# Shaping a minibinder against a TetR-type protein

The target, an HTH TetR-type domain-containing protein from Secundilactobacillus: MFHIKDDIRAQRSAQLLYNGLMTLLDTKHFNQITVSDLSRESTVGRTIFYRHFDDTIDILTWQCTKHMRDALTNYVAAFKPNDETSSLLRYVLTSILSPKNVKAWETLLEIERLDIIYNVFIQNAHIVLECYEQIGLYHPNDDYTYFVSTRVGFLTGILNGWLHSGKQQTVDEILAIVLRQHQEVIASELLF

The starting 64-residue minibinder: DDNDEYLDAAFYFFLFFFGGGALSEEEKEEMKKEFKKEAKDVESVRELEKIFMRLLFEFLARAQ

Computed backbone of the complex, before any changes:
Amino acid sequence: MFHIKDDIRAQRSAQLLYNGLMTLLDTKHFNQITVSDLSRESTVGRTIFYRHFDDTIDILTWQCTKHMRDALTNYVAAFKPNDETSSLLRYVLTSILSPKNVKAWETLLEIERLDIIYNVFIQNAHIVLECYEQIGLYHPNDDYTYFVSTRVGFLTGILNGWLHSGKQQTVDEILAIVLRQHQEVIASELLF
Amino acid sequence: DDNDEYLDAAFYFFLFFFGGGALSEEEKEEMKKEFKKEAKDVESVRELEKIFMRLLFEFLARAQ
Repeated sequence: MFHIKDDIRAQRSAQLLYNGLMTLLDTKHFNQITVSDLSRESTVGRTIFYRHFDDTIDILTWQCTKHMRDALTNYVAAFKPNDETSSLLRYVLTSILSPKNVKAWETLLEIERLDIIYNVFIQNAHIVLECYEQIGLYHPNDDYTYFVSTRVGFLTGILNGWLHSGKQQTVDEILAIVLRQHQEVIASELLF
Repeated sequence: DDNDEYLDAAFYFFLFFFGGGALSEEEKEEMKKEFKKEAKDVESVRELEKIFMRLLFEFLARAQ
């Protein structure tokens, strides 16, 4: 139910559990962390945990979904046509690479759940697309599925590459690298 | 000309993410010509993005 998100106690409990998980990850691999460990570290009871989550991985899914939903909602609320700061690509990359969420992304990558990252992006794409449709930037057509999936795949690929390379590049550096590689693909007419 | 190819790539790279859905193919081609004219000798991706975004919104306003 949508009102579950407005429940301040539920959100507070989820935040405490996420913070407890992040602390435990300093000393334990994700697969070694139990609900008992989380309950102890977060001070959130096991009964409350199972009220909100089926498994420990769902804490990561919740955090990443909340992070992206909040970021995209804020983007749409601040959107101004004809303003250079209205670039979705730059905004999304900056949000994805935010220190606030890097550990959640890294944990998902380490446990080989890139599919969760992809699905987080897919599930929140509509927030921006509805805004873009209203101003004519995006026109729905038969190719909606591929429009979304290829852009989400690109963002997922950037995040994956950035995490594997040791998080060395800024957003500007990433954009310069991928633009140059895009030029090389076009010039060579090779996919790879 | 390497700069010309780079600016073509930059234009389509940015267009890919923004879609330009209300623009006809003719409008996209006109916009590309203006982009390459204004972006001549610009090397900063940040500055290329600024030029693209401004032109995109200008062309969308014409299409409405």

The binder's first helix lay against a largely hydrophobic target surface including Leu89, Phe154 and Leu179. The following loop passed the target's Leu137, and the third helix reached Ser87 and Arg90. Throughout, residues numbered up to 64 are the binder's, and higher numbers are the target's.

Every interface was generated by a model and its binding effects predicted by scoring, so neither structures nor outcomes were measured. Each trial was built on and compared with the best design so far, the current lead.

## The loop and its flanking helices

Trial 1 changed glycine 20 to proline. The glycine had shared a backbone hydrogen bond with the target's Leu137. The predicted effect was positive, and this became the current lead. Pro20 packed against Tyr144 and Phe147, while Gly21 moved its hydrogen bond from Leu137 to Tyr144. Proline restricts the backbone and may have steadied a flexible, glycine-rich loop.

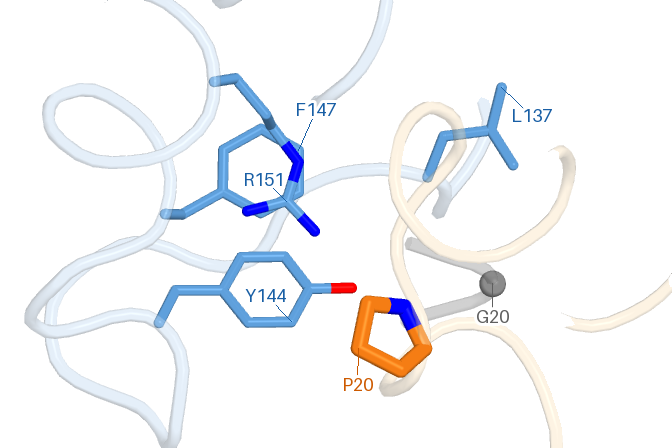
Glycine 20 (gray) to proline (orange), with the target's Leu137, Tyr144 and Phe147 in blue. Dashes in these pictures mark polar contacts in a single prediction; a bond that most other predictions lack is treated as absent in the text.

Trial 2 combined alanine 9 to glutamate, glycine 19 to asparagine and methionine 53 to leucine. Ala9 had rested on Gln183, Gly19 had grazed Leu137, Tyr144 and Phe147, and Met53 had contacted Ser87. Together they had a negative predicted effect. The binder could not be placed reliably, leaving no contacts to explain why.

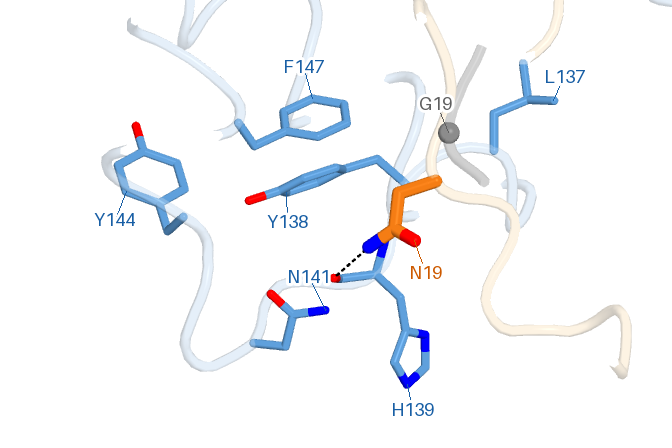
Glycine 19 to asparagine, near the target's Leu137, Tyr144 and Phe147.

Trial 3 changed alanine 9 to serine, phenylalanine 57 to isoleucine and glutamate 58 to asparagine. Ala9 had touched Gln183, Phe57 had covered Phe79, Pro81 and Asn82, and Glu58 had brushed Asn82. The predicted effect was negative. Ser9 gained a hydrogen bond to His182, but Ile57 missed Phe79, Asn58 made no lasting contact, and the loop left Tyr144. Lost packing may have outweighed the new bond.

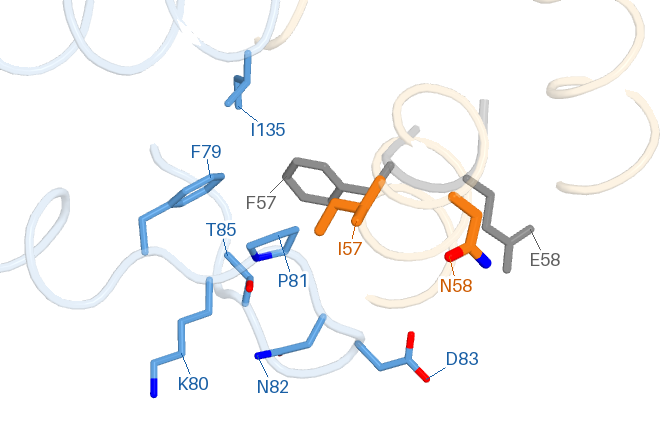
Phenylalanine 57 to isoleucine and glutamate 58 to asparagine, beside the target's Phe79, Pro81 and Asn82.

## The aromatic end of helix 1

Trial 4 paired phenylalanine 16 to tryptophan with phenylalanine 18 to tyrosine. Phe16 had lain against Thr150 and Arg151, and Phe18 against Ser87 and Tyr132. With a positive predicted effect, the pair entered the current lead. Trp16 also reached Phe154, and Tyr18 hydrogen-bonded to the backbone of Leu88 and Leu89, although Phe17 lost Phe154 and the loop lost Tyr144. The larger ring, the added hydroxyl or both could have helped.

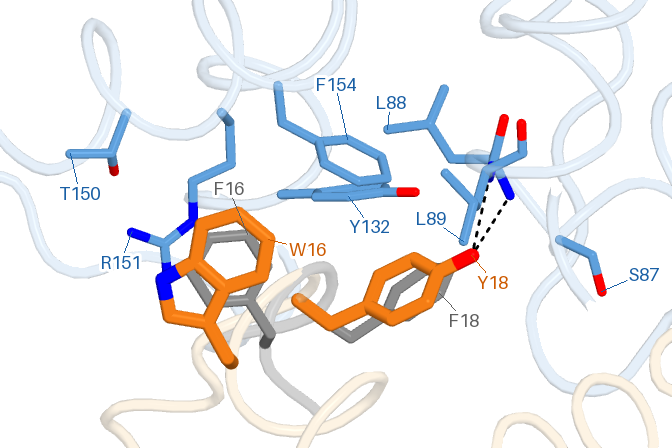
Phenylalanine 16 to tryptophan and phenylalanine 18 to tyrosine, with the target's Leu88, Leu89, Arg151 and Phe154.

Trial 5 changed tryptophan 16 to arginine, tyrosine 18 to tryptophan and glycine 19 to phenylalanine. Trp16 and Tyr18 had held the contacts just described, while Gly19 had skimmed Leu137, Phe147 and Arg151. The predicted effect was strongly negative. Trp18 and Phe19 both packed on Leu137, but Tyr18's hydrogen bonds were gone, and Arg16 replaced aromatic packing with a positive charge beside Arg151. Repulsion and the lost bonds probably both mattered.

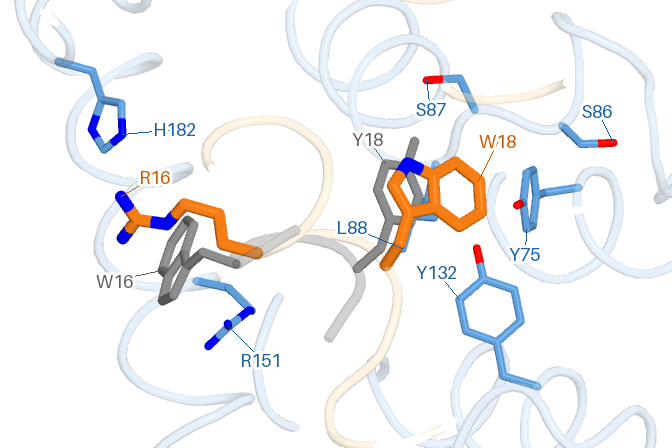
Tyrosine 18 to tryptophan and tryptophan 16 to arginine, near the target's Leu88, Tyr132 and Arg151.

## Both helices and the loop between them

Trial 6 made three mutations: alanine 10 to tryptophan, glutamate 49 to asparagine and lysine 50 to glutamate. Ala10 had touched Leu179, Glu49 had contacted Ser87 and hydrogen-bonded to the Leu89 backbone, and Lys50 had formed a salt bridge with Glu84. A large negative effect was predicted, with no dependable binding arrangement. Crowding at position 10, a shorter reach at 49 and repulsion from Glu84 were all possible causes.

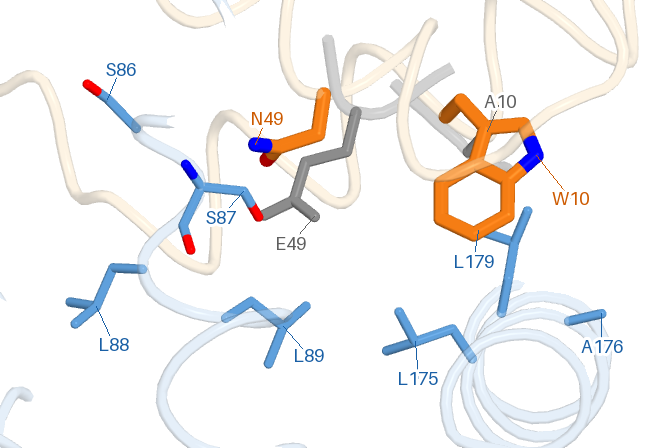
Glutamate 49 to asparagine and alanine 10 to tryptophan, near the target's Ser87, Leu89 and Leu179.

Trial 7 changed tryptophan 16 to aspartate and proline 20 to leucine. Trp16 had covered Thr150, Arg151 and Phe154, whereas Pro20 by then only grazed Leu137. The predicted effect was sharply negative, and the binder's position became uncertain. Aspartate might have complemented Arg151 in charge, but the design had probably lost too much packing or loop rigidity.

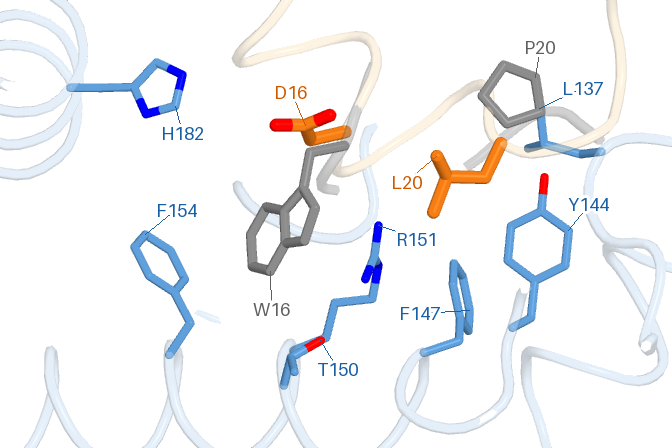
Tryptophan 16 to aspartate and proline 20 to leucine, with the target's Leu137, Arg151 and Phe154.

Trial 8 changed only phenylalanine 13 to histidine. Phe13 had nestled among Leu89, Phe154, Val178 and Leu179. This one mutation had a strongly negative predicted effect and left no trustworthy complex. Histidine's polar ring likely found no hydrogen-bonding partners among those nonpolar side chains.

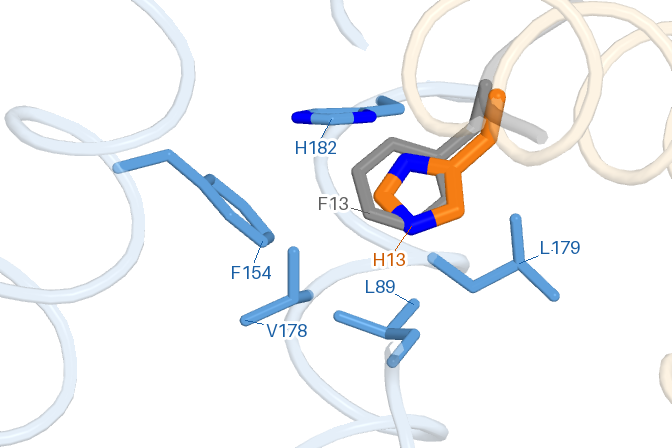
Phenylalanine 13 to histidine, among the target's Leu89, Phe154, Val178 and Leu179.

Trial 9 combined tyrosine 18 to asparagine, alanine 22 to lysine and glutamate 49 to tyrosine. Tyr18 and Glu49 had both hydrogen-bonded to the backbone around Leu89, and Ala22 had lightly touched Gly136 and His139. The predicted effect was heavily negative. No reliable placement emerged, perhaps because two partners of the same backbone stretch were replaced at once.

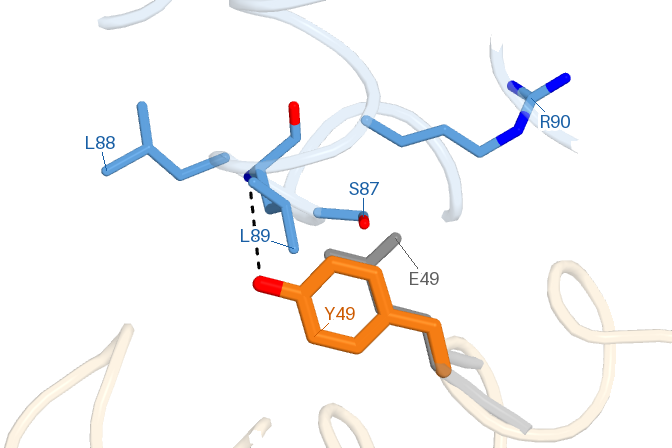
Glutamate 49 to tyrosine, beside the target's Ser87, Leu88, Leu89 and Arg90.

## Around Leu89, Arg90 and Gln183

Trial 10 changed phenylalanine 17 to tryptophan and arginine 46 to glutamate. Phe17 had packed on Leu88, Leu89 and Arg151, and Arg46 had sat against the like-charged Arg90. The predicted effect was positive, making this the current lead. Trp17 added Val92, Phe154 and Leu155, while Glu46 formed a salt bridge with Arg90, albeit near the negative Asp172. Fuller hydrophobic packing and better charge pairing were both plausible contributors.

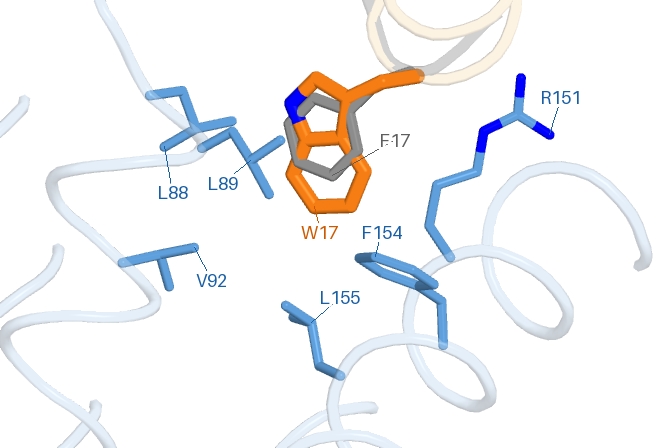
Phenylalanine 17 to tryptophan, with the target's Leu89, Val92, Phe154 and Leu155.

Trial 11 changed glutamate 5 to leucine, where the glutamate had touched Ala187. The predicted effect was essentially neutral, and the current lead stayed. Leu5 contacted Gln183 instead; elsewhere Phe14 gained Leu89 and Lys50 lost its salt bridge. This peripheral position seemed to gain little from a hydrophobic side chain.

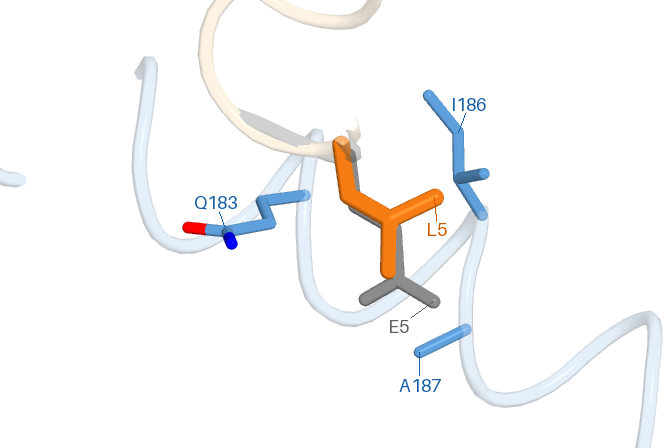
Glutamate 5 to leucine, near the target's Gln183, Ile186 and Ala187.

Trial 12 paired phenylalanine 13 to tyrosine with tryptophan 16 to phenylalanine. Both old rings had touched Phe154, with Phe13 also against Leu89, Val178 and Leu179, and Trp16 against Thr150 and Arg151. The predicted effect was strongly negative, and the binding mode was unresolved. Earlier leads had tolerated Phe16, so burying the hydroxyl of Tyr13 was the likelier problem.

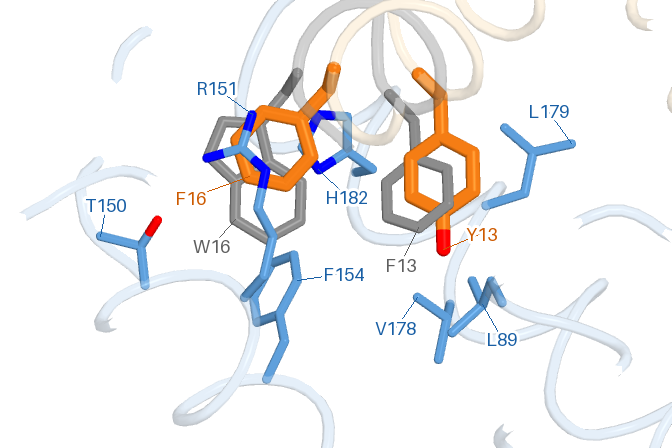
Phenylalanine 13 to tyrosine and tryptophan 16 to phenylalanine, around the target's Leu89, Arg151 and Phe154.

Trial 13 changed glutamate 5 to methionine, tyrosine 6 to arginine and glutamate 49 to valine. Glu5 had touched Ala187, Tyr6 had packed on Leu179 and Gln183, and Glu49 had hydrogen-bonded to the backbone of Leu89 and Arg90. A large negative predicted effect followed. Met5 kept Ala187, but Arg6 only brushed Gln183, and Val49 merely leaned on Arg90. Valine's side chain cannot accept hydrogen bonds, which, along with the lost Tyr6 packing, may explain the result.

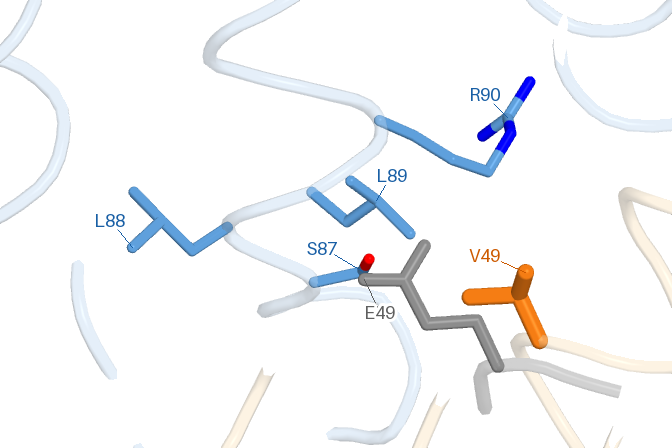
Glutamate 49 to valine, beside the target's Ser87, Leu89 and Arg90.

## The Leu137 edge and helix 1

Trial 14 changed tryptophan 17 to aspartate and leucine 60 to tyrosine. Trp17 had filled the space around Leu89, Val92, Phe154 and Leu155, and Leu60 had touched Leu137. The predicted effect was markedly negative. Asp17 contacted only Leu89, hydrogen-bonding to its backbone, and Tyr60 shifted to Gly136. Glu49 traded its bonds to the backbone for Ser87 and a salt bridge with Arg90. The new polar contacts apparently could not replace the buried ring.

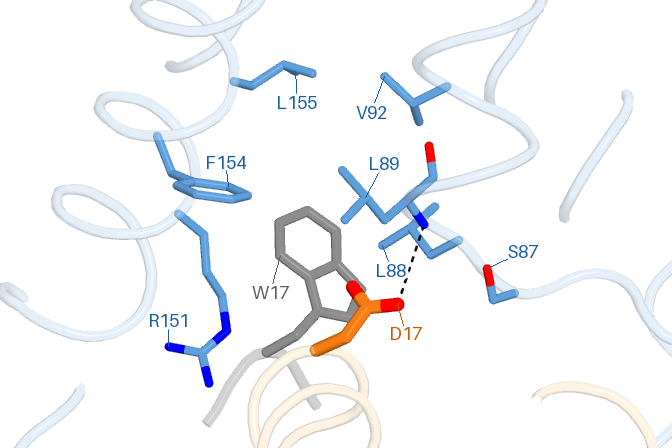
Tryptophan 17 to aspartate, with the target's Leu89, Val92, Phe154 and Leu155.

Trial 15 combined tyrosine 12 to serine, alanine 22 to asparagine and leucine 60 to valine. Tyr12 had lacked a consistent partner, Ala22 had grazed His139, and Leu60 had rested on Leu137. The predicted effect was positive, and all three joined the current lead. Ser12 hydrogen-bonded to His182, Asn22 did so to His139, and Val60 touched both Gly136 and Leu137. These modest additions at the rim may have acted together.

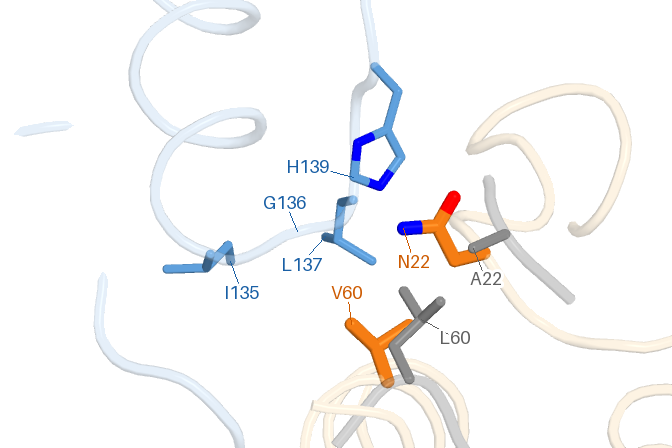
Leucine 60 to valine and alanine 22 to asparagine, near the target's Gly136, Leu137 and His139.

Trial 16 changed alanine 9 to histidine, lysine 50 to aspartate and glutamate 58 to arginine. Ala9 had packed on His182 and Gln183, Lys50 on Glu84, and Glu58 had just reached Asn82. Here the predicted effect was negative. His9 traded His182 for Ile186, Asp50 hydrogen-bonded to Ser87, and Arg58 found no stable partner. Ser12 lost its bond to His182, possibly disturbed by the bulkier His9.

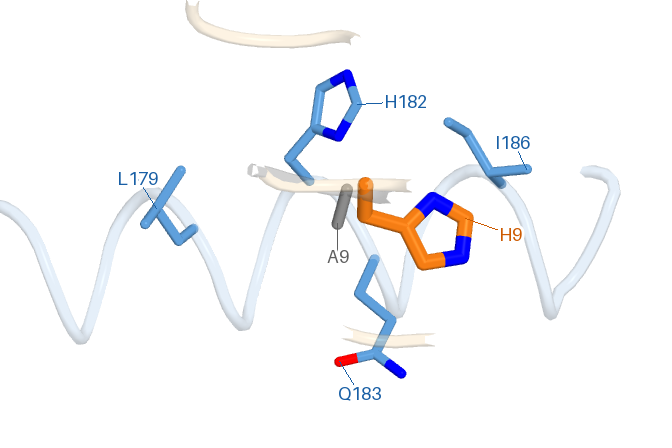
Alanine 9 to histidine, near the target's His182, Gln183 and Ile186.

## The assembled interface

The best design came from trial 15 and carried the mutations of trials 1, 4, 10 and 15. Its interface was modelled with confidence, and its predicted binding was far better than the starting design's.

Its sequence: DDNDEYLDAAFSFFLWWYGPGNLSEEEKEEMKKEFKKEAKDVESVEELEKIFMRLLFEFVARAQ

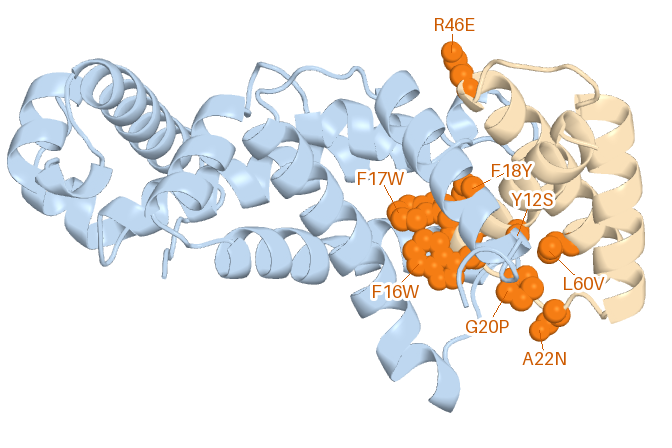
The final complex, with the target pale blue, the binder pale orange and the mutated side chains as orange spheres.

The predictions favored an aromatic core on the binder's first helix: phenylalanine at 13 against the target's Leu89, Phe154, Val178 and Leu179, and tryptophans at 16 and 17 around Arg151 and Phe154. Beside it, they favored Tyr18 and Glu49 as hydrogen-bond partners for the target's backbone from Leu88 to Arg90, and an acidic residue at 46 facing Arg90. At the rim, they favored proline at 20, small polar side chains at 12 and 22 for His182 and His139, and valine at 60 against Leu137.

They argued against polar rings at 13, charges at 16 or 17, and replacing Glu49, Tyr18 or the small Ala9. Only positions 5, 13 and 20 were mutated alone, so the other preferences remained inferences from combined changes.